The target is histone H1-like protein Hc1 from Cytophagales.

Target sequence: MQICVLKNNEMKKFEELKTLVSSLEEDMDKFYNKQNGAAGTRLRKAMQDMKNLAQEIRTEVQETKNKEA

Starting nanobody, numbered sequentially along the chain: QVQLVESGGGLVQPRGSLRLSCAASGFTSGITRVSWYRQAPGKEREMVSTIFMASGVTNYSDSVKGRFTISRDNAKNTVYLHMNSLKPEDTAVYYCNAVYGRTTPWGQGTQVTVSS

Predicted complex (target, then binder):
């Protein structure tokens, strides 16, 4: 039962994490190789979103473990 | 502590356009991600689009890519869904959802109906 309820939510966060990672590739190049300051700002903001999403996933895993205990 | 109100739904012809709004109130500075979902009668609620509030990075389901655009106006605490090239299969109640700490508040929904 829990597995069926969590399927779409788990895959959605994982897909959003992939989207954030993909968004970094262009700005990594622009910042480090082309000295584009605006790309550096966007990179830092994307890393902030990634940090928040990672925390969501950590919390979801802990809550799932608690329900199974 | 955070309330979301959707608006902008209505009846529209195929290939038409519509803009939905999701207005947030309360302690909105803690919202980290906003998503639009939709639910047609007899179907599961499905994700339509997401925006990350720090970076502005967006994501779209395959069914709406190229037709819908999610955007935000931070000064108004509002997230928009711009819907273009609408099809009858886009008919649904559209909901916005926010991630706010450990809670994920939902709006009450706005009806979009696409018919000739």
């Amino acid at each position: 039962m829990q597995i069926c309820v969590l399927k779409n939510n788990e895959m959605k966060k994982f897909e959003e994490l992939k989207t954030l990672v993909s968004s970094l590739e262009e700005d990594m190049d622009k910042f480090y190789n082309k000295q584009n300051g605006a790309a550096g700002t966007r990179l830092r903001k994307a890393m902030q979103d990634m940090k928040n999403l990672a925390q969501e996933i950590r919390t979801e895993v802990q809550e799932t473990k608690n329900k199974e205990a | 502590q955070v309330q979301l109100v959707e608006s902008g739904g209505g009846l529209v012809q195929p290939r038409g356009s519509l803009r939905l709004s999701c207005a947030a109130s309360g302690f909105t500075s803690g919202i980290t991600r906003v998503s639009w979902y939709r639910q047609a009668p007899g179907k599961e609620r499905e994700m339509v689009s997401t925006i990350f509030m720090a970076s502005g990075v967006t994501n779209y389901s395959d069914s709406v890519k190229g037709r819908f655009t999610i955007s935000r106006d931070n000064a108004k605490n509002t997230v928009y869904l711009h819907m273009n090239s609408l099809k009858p299969e886009d008919t649904a109640v559209y909901y916005c959802n926010a991630v706010y700490g450990r809670t994920t508040p939902w709006g009450q929904g706005t009806q979009v109906t696409v018919s000739s």

The structures and binding effects described here were computed, not measured, and however plausible, they remain predictions.

The first mutant combined T32R, F52W and Y100D, and it ranked better than the starting design. In CDR1, T32 had only rested against target N52, whereas arginine kept that contact and reached target E56 for a salt bridge. In CDR2, the larger W52 lay against target L20, D49 and L53, much as phenylalanine had. Neither residue at CDR3 position 100 held a steady contact. The mutant became the running best, although this result could not apportion the credit.

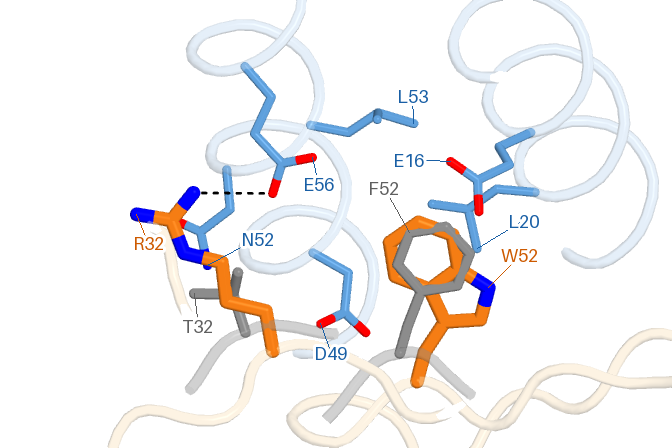
F52W and T32R near target E16, L20, D49, N52, L53 and E56, with old side chains gray, new ones orange and target residues blue. In every panel, a dashed line is a polar contact in that particular model; a bond that most other predictions lack is treated as absent in the text.

S55T, in CDR2, was predicted to bind far worse. The serine had nestled against target K45 and A46 and made backbone and side-chain hydrogen bonds to target D49. The mutant could not be placed reliably. Since threonine retains a hydroxyl, its extra methyl group may have crowded a tight site.

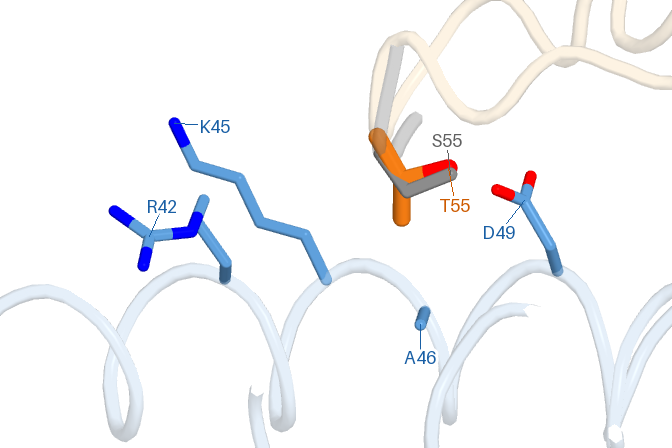
S55T laid onto the earlier pose, beside target R42, K45, A46 and D49.

With T104S in CDR3, predicted affinity rose. The threonine had made no lasting contact, and the serine merely brushed target K12. Binder Y37 and A54 lost hydrogen bonds to target K12 and D49, respectively, so the contacts did not explain the gain. S104 joined the running best.

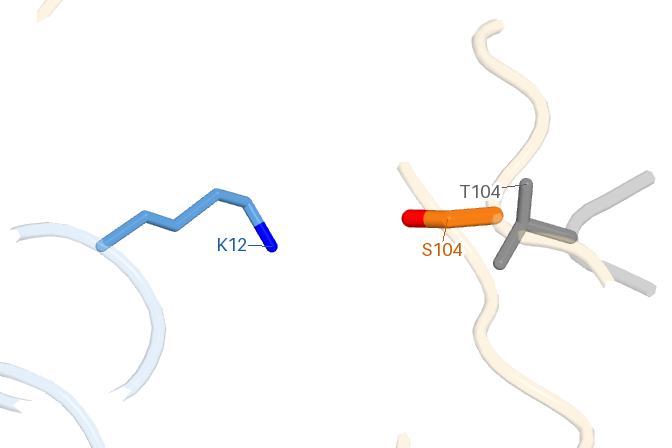
T104S and target K12.

R32G ranked far worse. Glycine only grazed target D49 and N52, giving up the arginine's salt bridge to E56 and its hydrogen bond to the N52 backbone. Binder Y37 and N97 also lost contacts with target K12. The long, charged side chain appeared to be an anchor.

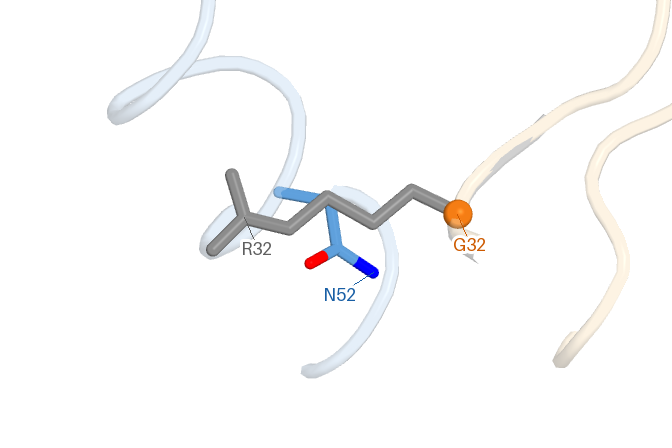
R32G by target N52, with the old binder laid onto the new pose.

N97S, in CDR3, was predicted to diminish binding. Asparagine had hydrogen-bonded to target K12, and the shorter serine hardly reached it. Losing that bond probably outweighed the contacts gained by binder R32 and A54.

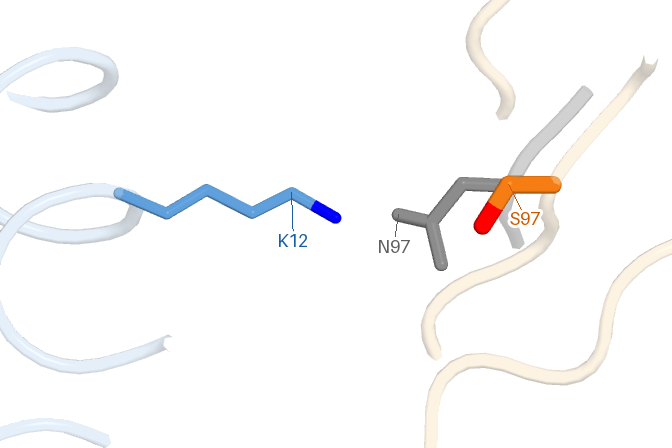
N97S and target K12.

Predicted affinity fell sharply with R32M and N97I together, and no dependable binding pose emerged. Methionine is long but cannot form a salt bridge with target E56, and isoleucine's side chain cannot hydrogen-bond to target K12. Either loss could have contributed.

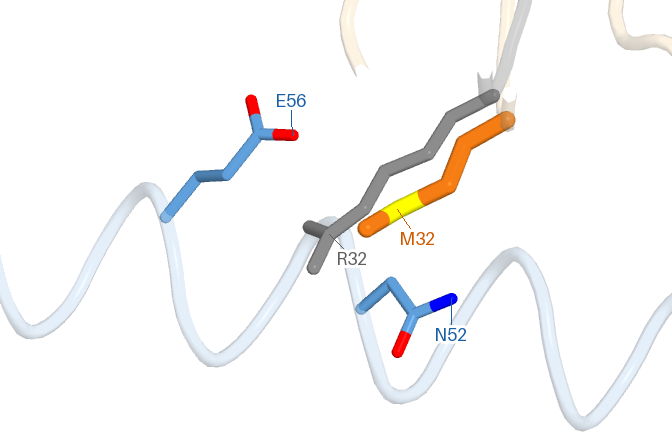
R32M near target N52 and E56.

A mutant carrying A54P, S55I and S104G ranked far worse. Its placement was too uncertain to read new contacts from. Binder A54 and S104 had touched the target only lightly, whereas isoleucine replaced the hydroxyl that bonded to target D49 with branched bulk. That made S55I a likely culprit, though proline could also have distorted CDR2.

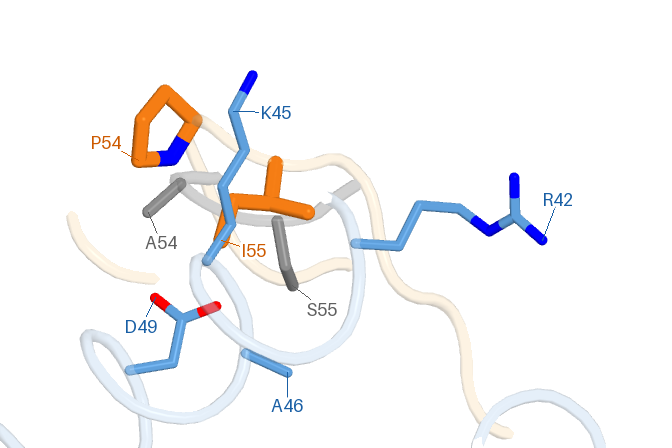
S55I and A54P laid onto the earlier pose, beside target R42, K45, A46 and D49.

R32T and W52F, which restored the starting residues at both positions, were predicted to bind far worse. Threonine still met target N52 but lost the salt bridge to E56, and phenylalanine kept target E16, L20 and D49 but lost L53. The binder shifted, and its N59 and N97 no longer hydrogen-bonded to target S23 and K12.

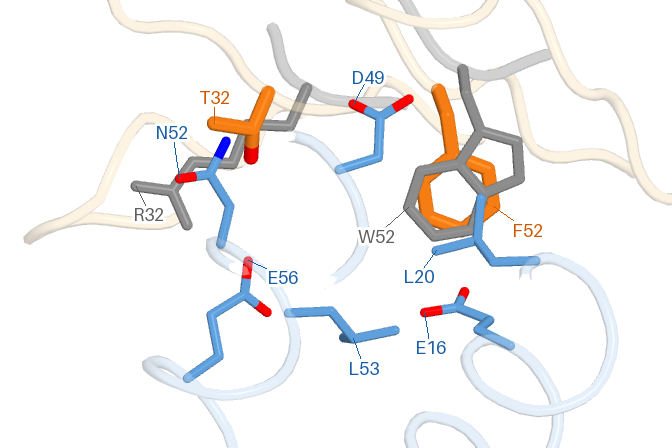
W52F and R32T among target E16, L20, D49, N52, L53 and E56.

The pairing of S35D with S104A was predicted to diminish binding greatly. The serines had made only glancing contacts, CDR1 S35 with target E16 and S104 with target K12, and the mutant had no trustworthy pose. An aspartate beside E16 may have been repelled, but its effect was not tested separately.

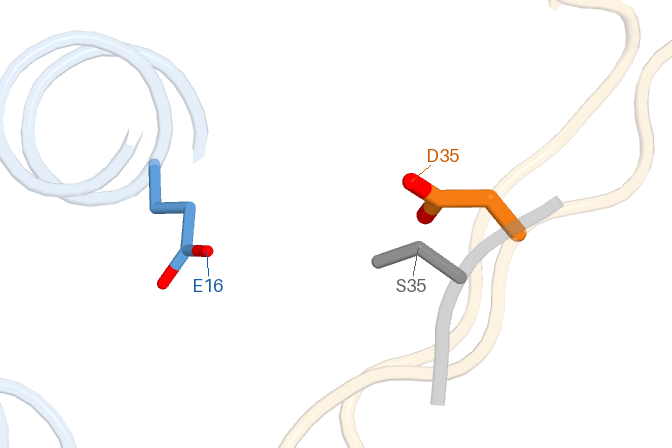
S35D and target E16.

A54Y together with G101K was predicted to boost binding. Where alanine had skimmed target K45 and D49, tyrosine sat against K45 and Q48, whose long side chains offer a surface for an aromatic ring. In CDR3, glycine had grazed target E56, and lysine found no steady partner. The contacts pointed to the tyrosine without isolating it, and both mutations entered the running best.

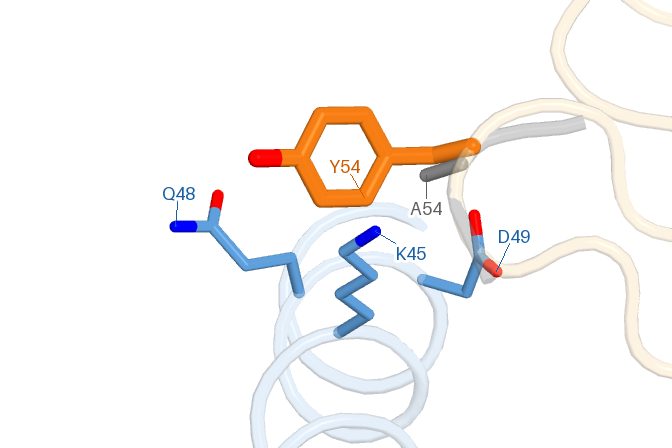
A54Y beside target K45, Q48 and D49.

W52F on its own ranked far worse. Phenylalanine again kept target E16, L20 and D49 but let go of L53. The pose moved, and although some contacts formed elsewhere, binder N59 lost its bond to target S23, while binder N97 and W106 lost theirs with target K12. Tryptophan's larger ring system seemed necessary to span the two leucines and hold this orientation.

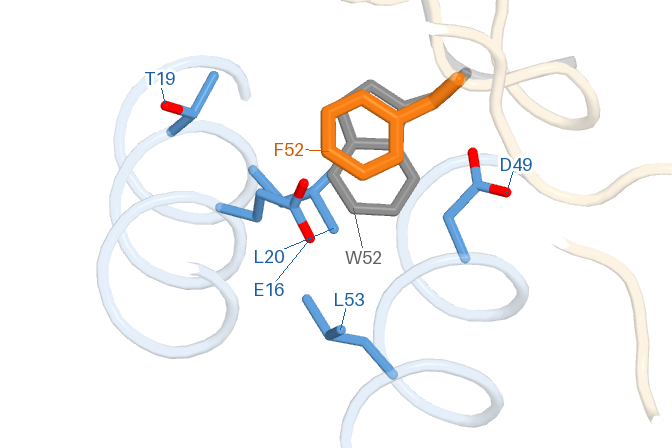
W52F among target E16, T19, L20, D49 and L53.

For R32N, R33N and W52I combined, predicted affinity dropped steeply, and the model offered no convincing complex. Binder R33 had formed salt bridges with target E16 and E56, despite lying near the like charges of K12 and K13. With both CDR1 arginines neutralized and the tryptophan replaced by a smaller residue, the mutant had probably lost several anchors at once.

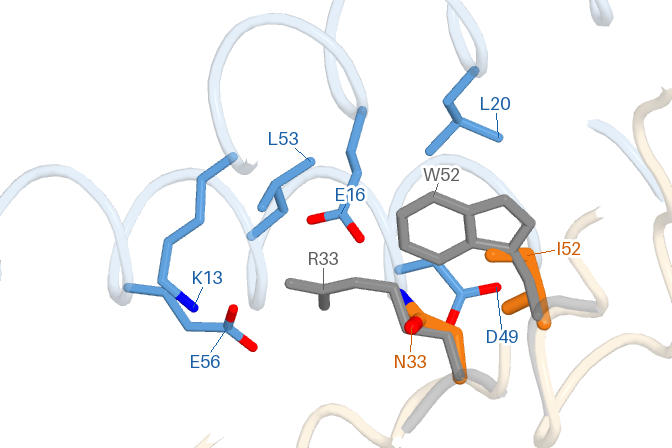
R33N and W52I laid onto the earlier pose, near target K13, E16, L20, D49, L53 and E56.

The mutant with W52L, S55G and V99Y was predicted to bind much worse. Leucine reached target L20 and D49 but not E16 or L53. Glycine retained the backbone hydrogen bond to target D49 but none of the serine's other contacts. In CDR3, tyrosine leaned on target E56, which valine had only brushed, yet in the shifted pose binder R32 lost its salt bridge to that residue. The new contact apparently could not offset these losses.

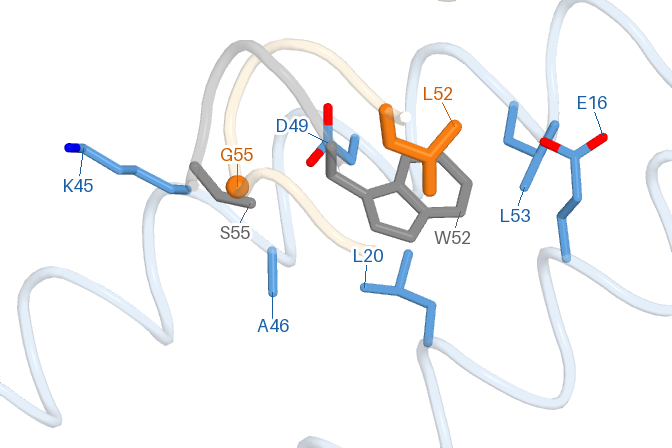
W52L and S55G with target E16, L20, K45, A46, D49 and L53.

Y54Q with V57D ranked far worse and yielded no reliable pose. Glutamine removed the ring that had lain against target K45 and Q48. Aspartate put a charge where CDR2 V57 had met target L20, and burying a charge against a leucine is usually costly. Their separate effects were unknown.

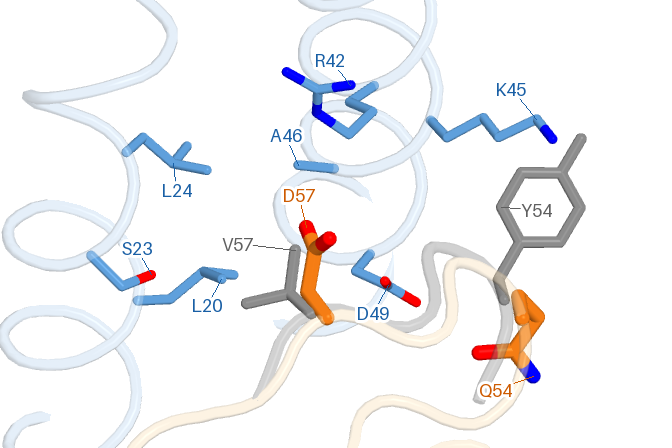
V57D and Y54Q laid onto the earlier pose, near target L20, S23, L24, R42, K45, A46 and D49.

Predicted affinity fell a long way with R33N, S55K and D100S, a mutant the model could not position with confidence. Asparagine could not replace the salt bridges to target E16 and E56, and lysine was probably too large for the serine's site, besides bringing a positive charge near target K45. Binder D100 had made only a faint contact with target E56.

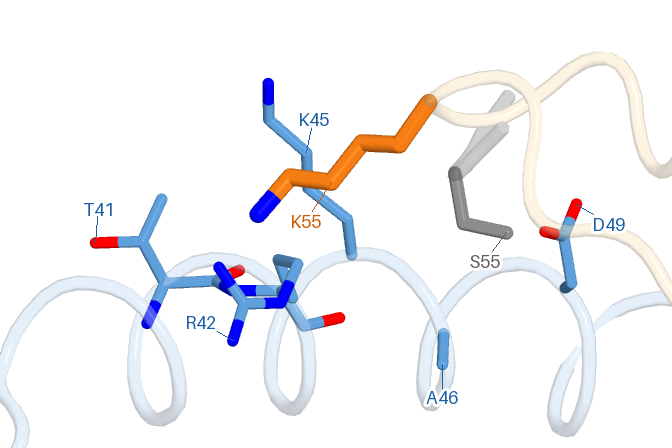
S55K laid onto the earlier pose, beside target T41, R42, K45, A46 and D49.

V57T ranked about the same, leaving the running best unchanged. Valine had pressed against target L20, while threonine lightly touched target L20, S23 and A46. The position appeared to tolerate a neutral polar residue of similar shape.

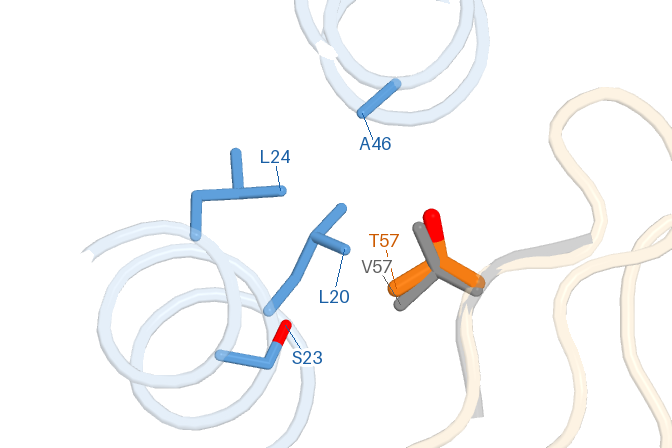
V57T among target L20, S23, L24 and A46.

Reverting three positions through R32T, W52F and Y54A was predicted to diminish binding severely. Threonine lost target E56, phenylalanine lost L53, and alanine lost K45, though it kept Q48 and gained a backbone hydrogen bond to D49. As with the earlier W52F mutants, the pose shifted and the hydrogen bonds from binder N59 and N97 disappeared.

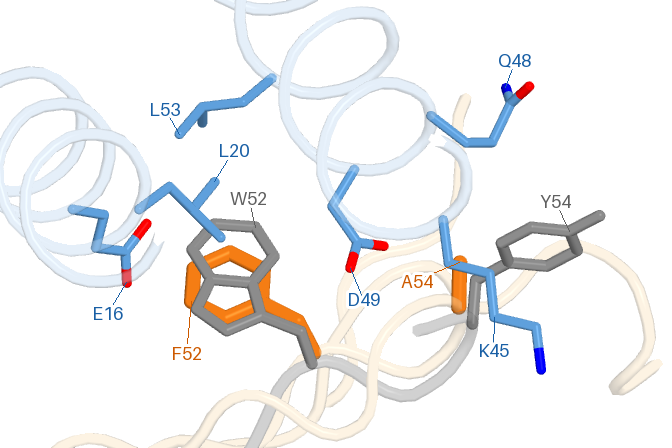
W52F and Y54A with target E16, L20, K45, Q48, D49 and L53.

R32N with Y54A was predicted to bind far worse. Asparagine hydrogen-bonded to target D49 in place of the arginine's contacts with N52 and E56, and alanine again traded target K45 for a backbone bond to D49. The binder moved, parting its W52 from target E16 and its N97 from target K12. Even with the tryptophan present, the new hydrogen bonds did not seem to replace the salt bridge and the tyrosine ring.

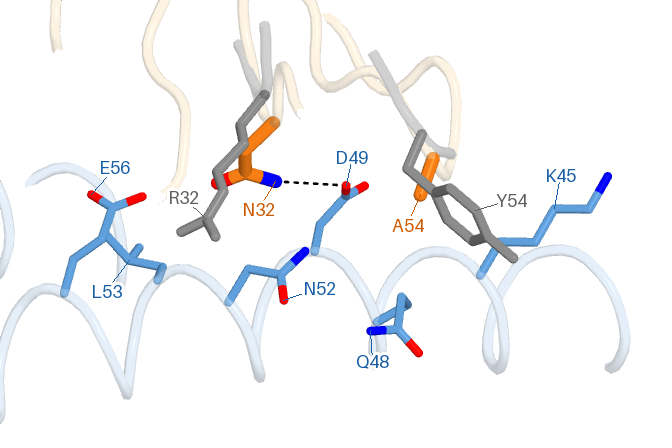
R32N and Y54A with target K45, Q48, D49, N52, L53 and E56.

The best design overall was the running best, carrying T32R, F52W, A54Y, Y100D, G101K and T104S. It ranked far better than the start, and its interface was predicted with moderate confidence.

Final sequence: QVQLVESGGGLVQPRGSLRLSCAASGFTSGIRRVSWYRQAPGKEREMVSTIWMYSGVTNYSDSVKGRFTISRDNAKNTVYLHMNSLKPEDTAVYYCNAVDKRTSPWGQGTQVTVSS

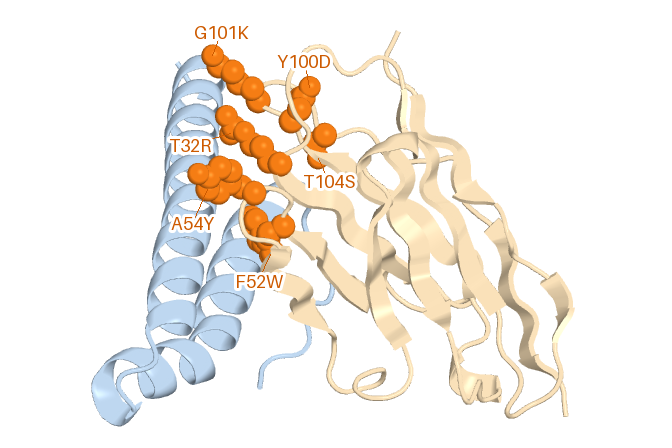
The whole final complex, with the target pale blue, the binder pale orange and the side chains that differ from the start as orange spheres.

Against this target, the predictions favored tryptophan at binder position 52, spanning target L20 and L53, and arginine at 32, paired with target E56. Neighboring R33 bridged target E16 and E56, although it was never mutated alone. Position 55 favored a small serine bonded to target D49, and 97 an asparagine bonded to target K12. Tyrosine at 54, against target K45 and Q48, was probably helpful, and 57 accepted valine or threonine. Serine at 104 was preferred to threonine for no evident reason. Binder N59 added a hydrogen bond to target S23, and framework Y37, E44, R45, M47 and W106 lay along target C4 to K7 and K12, but none of these was varied.

The predictions argued against shrinking residue 52, removing the positive charge at 32, enlarging residue 55 even slightly, or shortening N97. With less certainty, since these came only in combinations, they also disfavored neutralizing R33 and placing aspartate at binder position 35 or 57, beside target E16 and L20.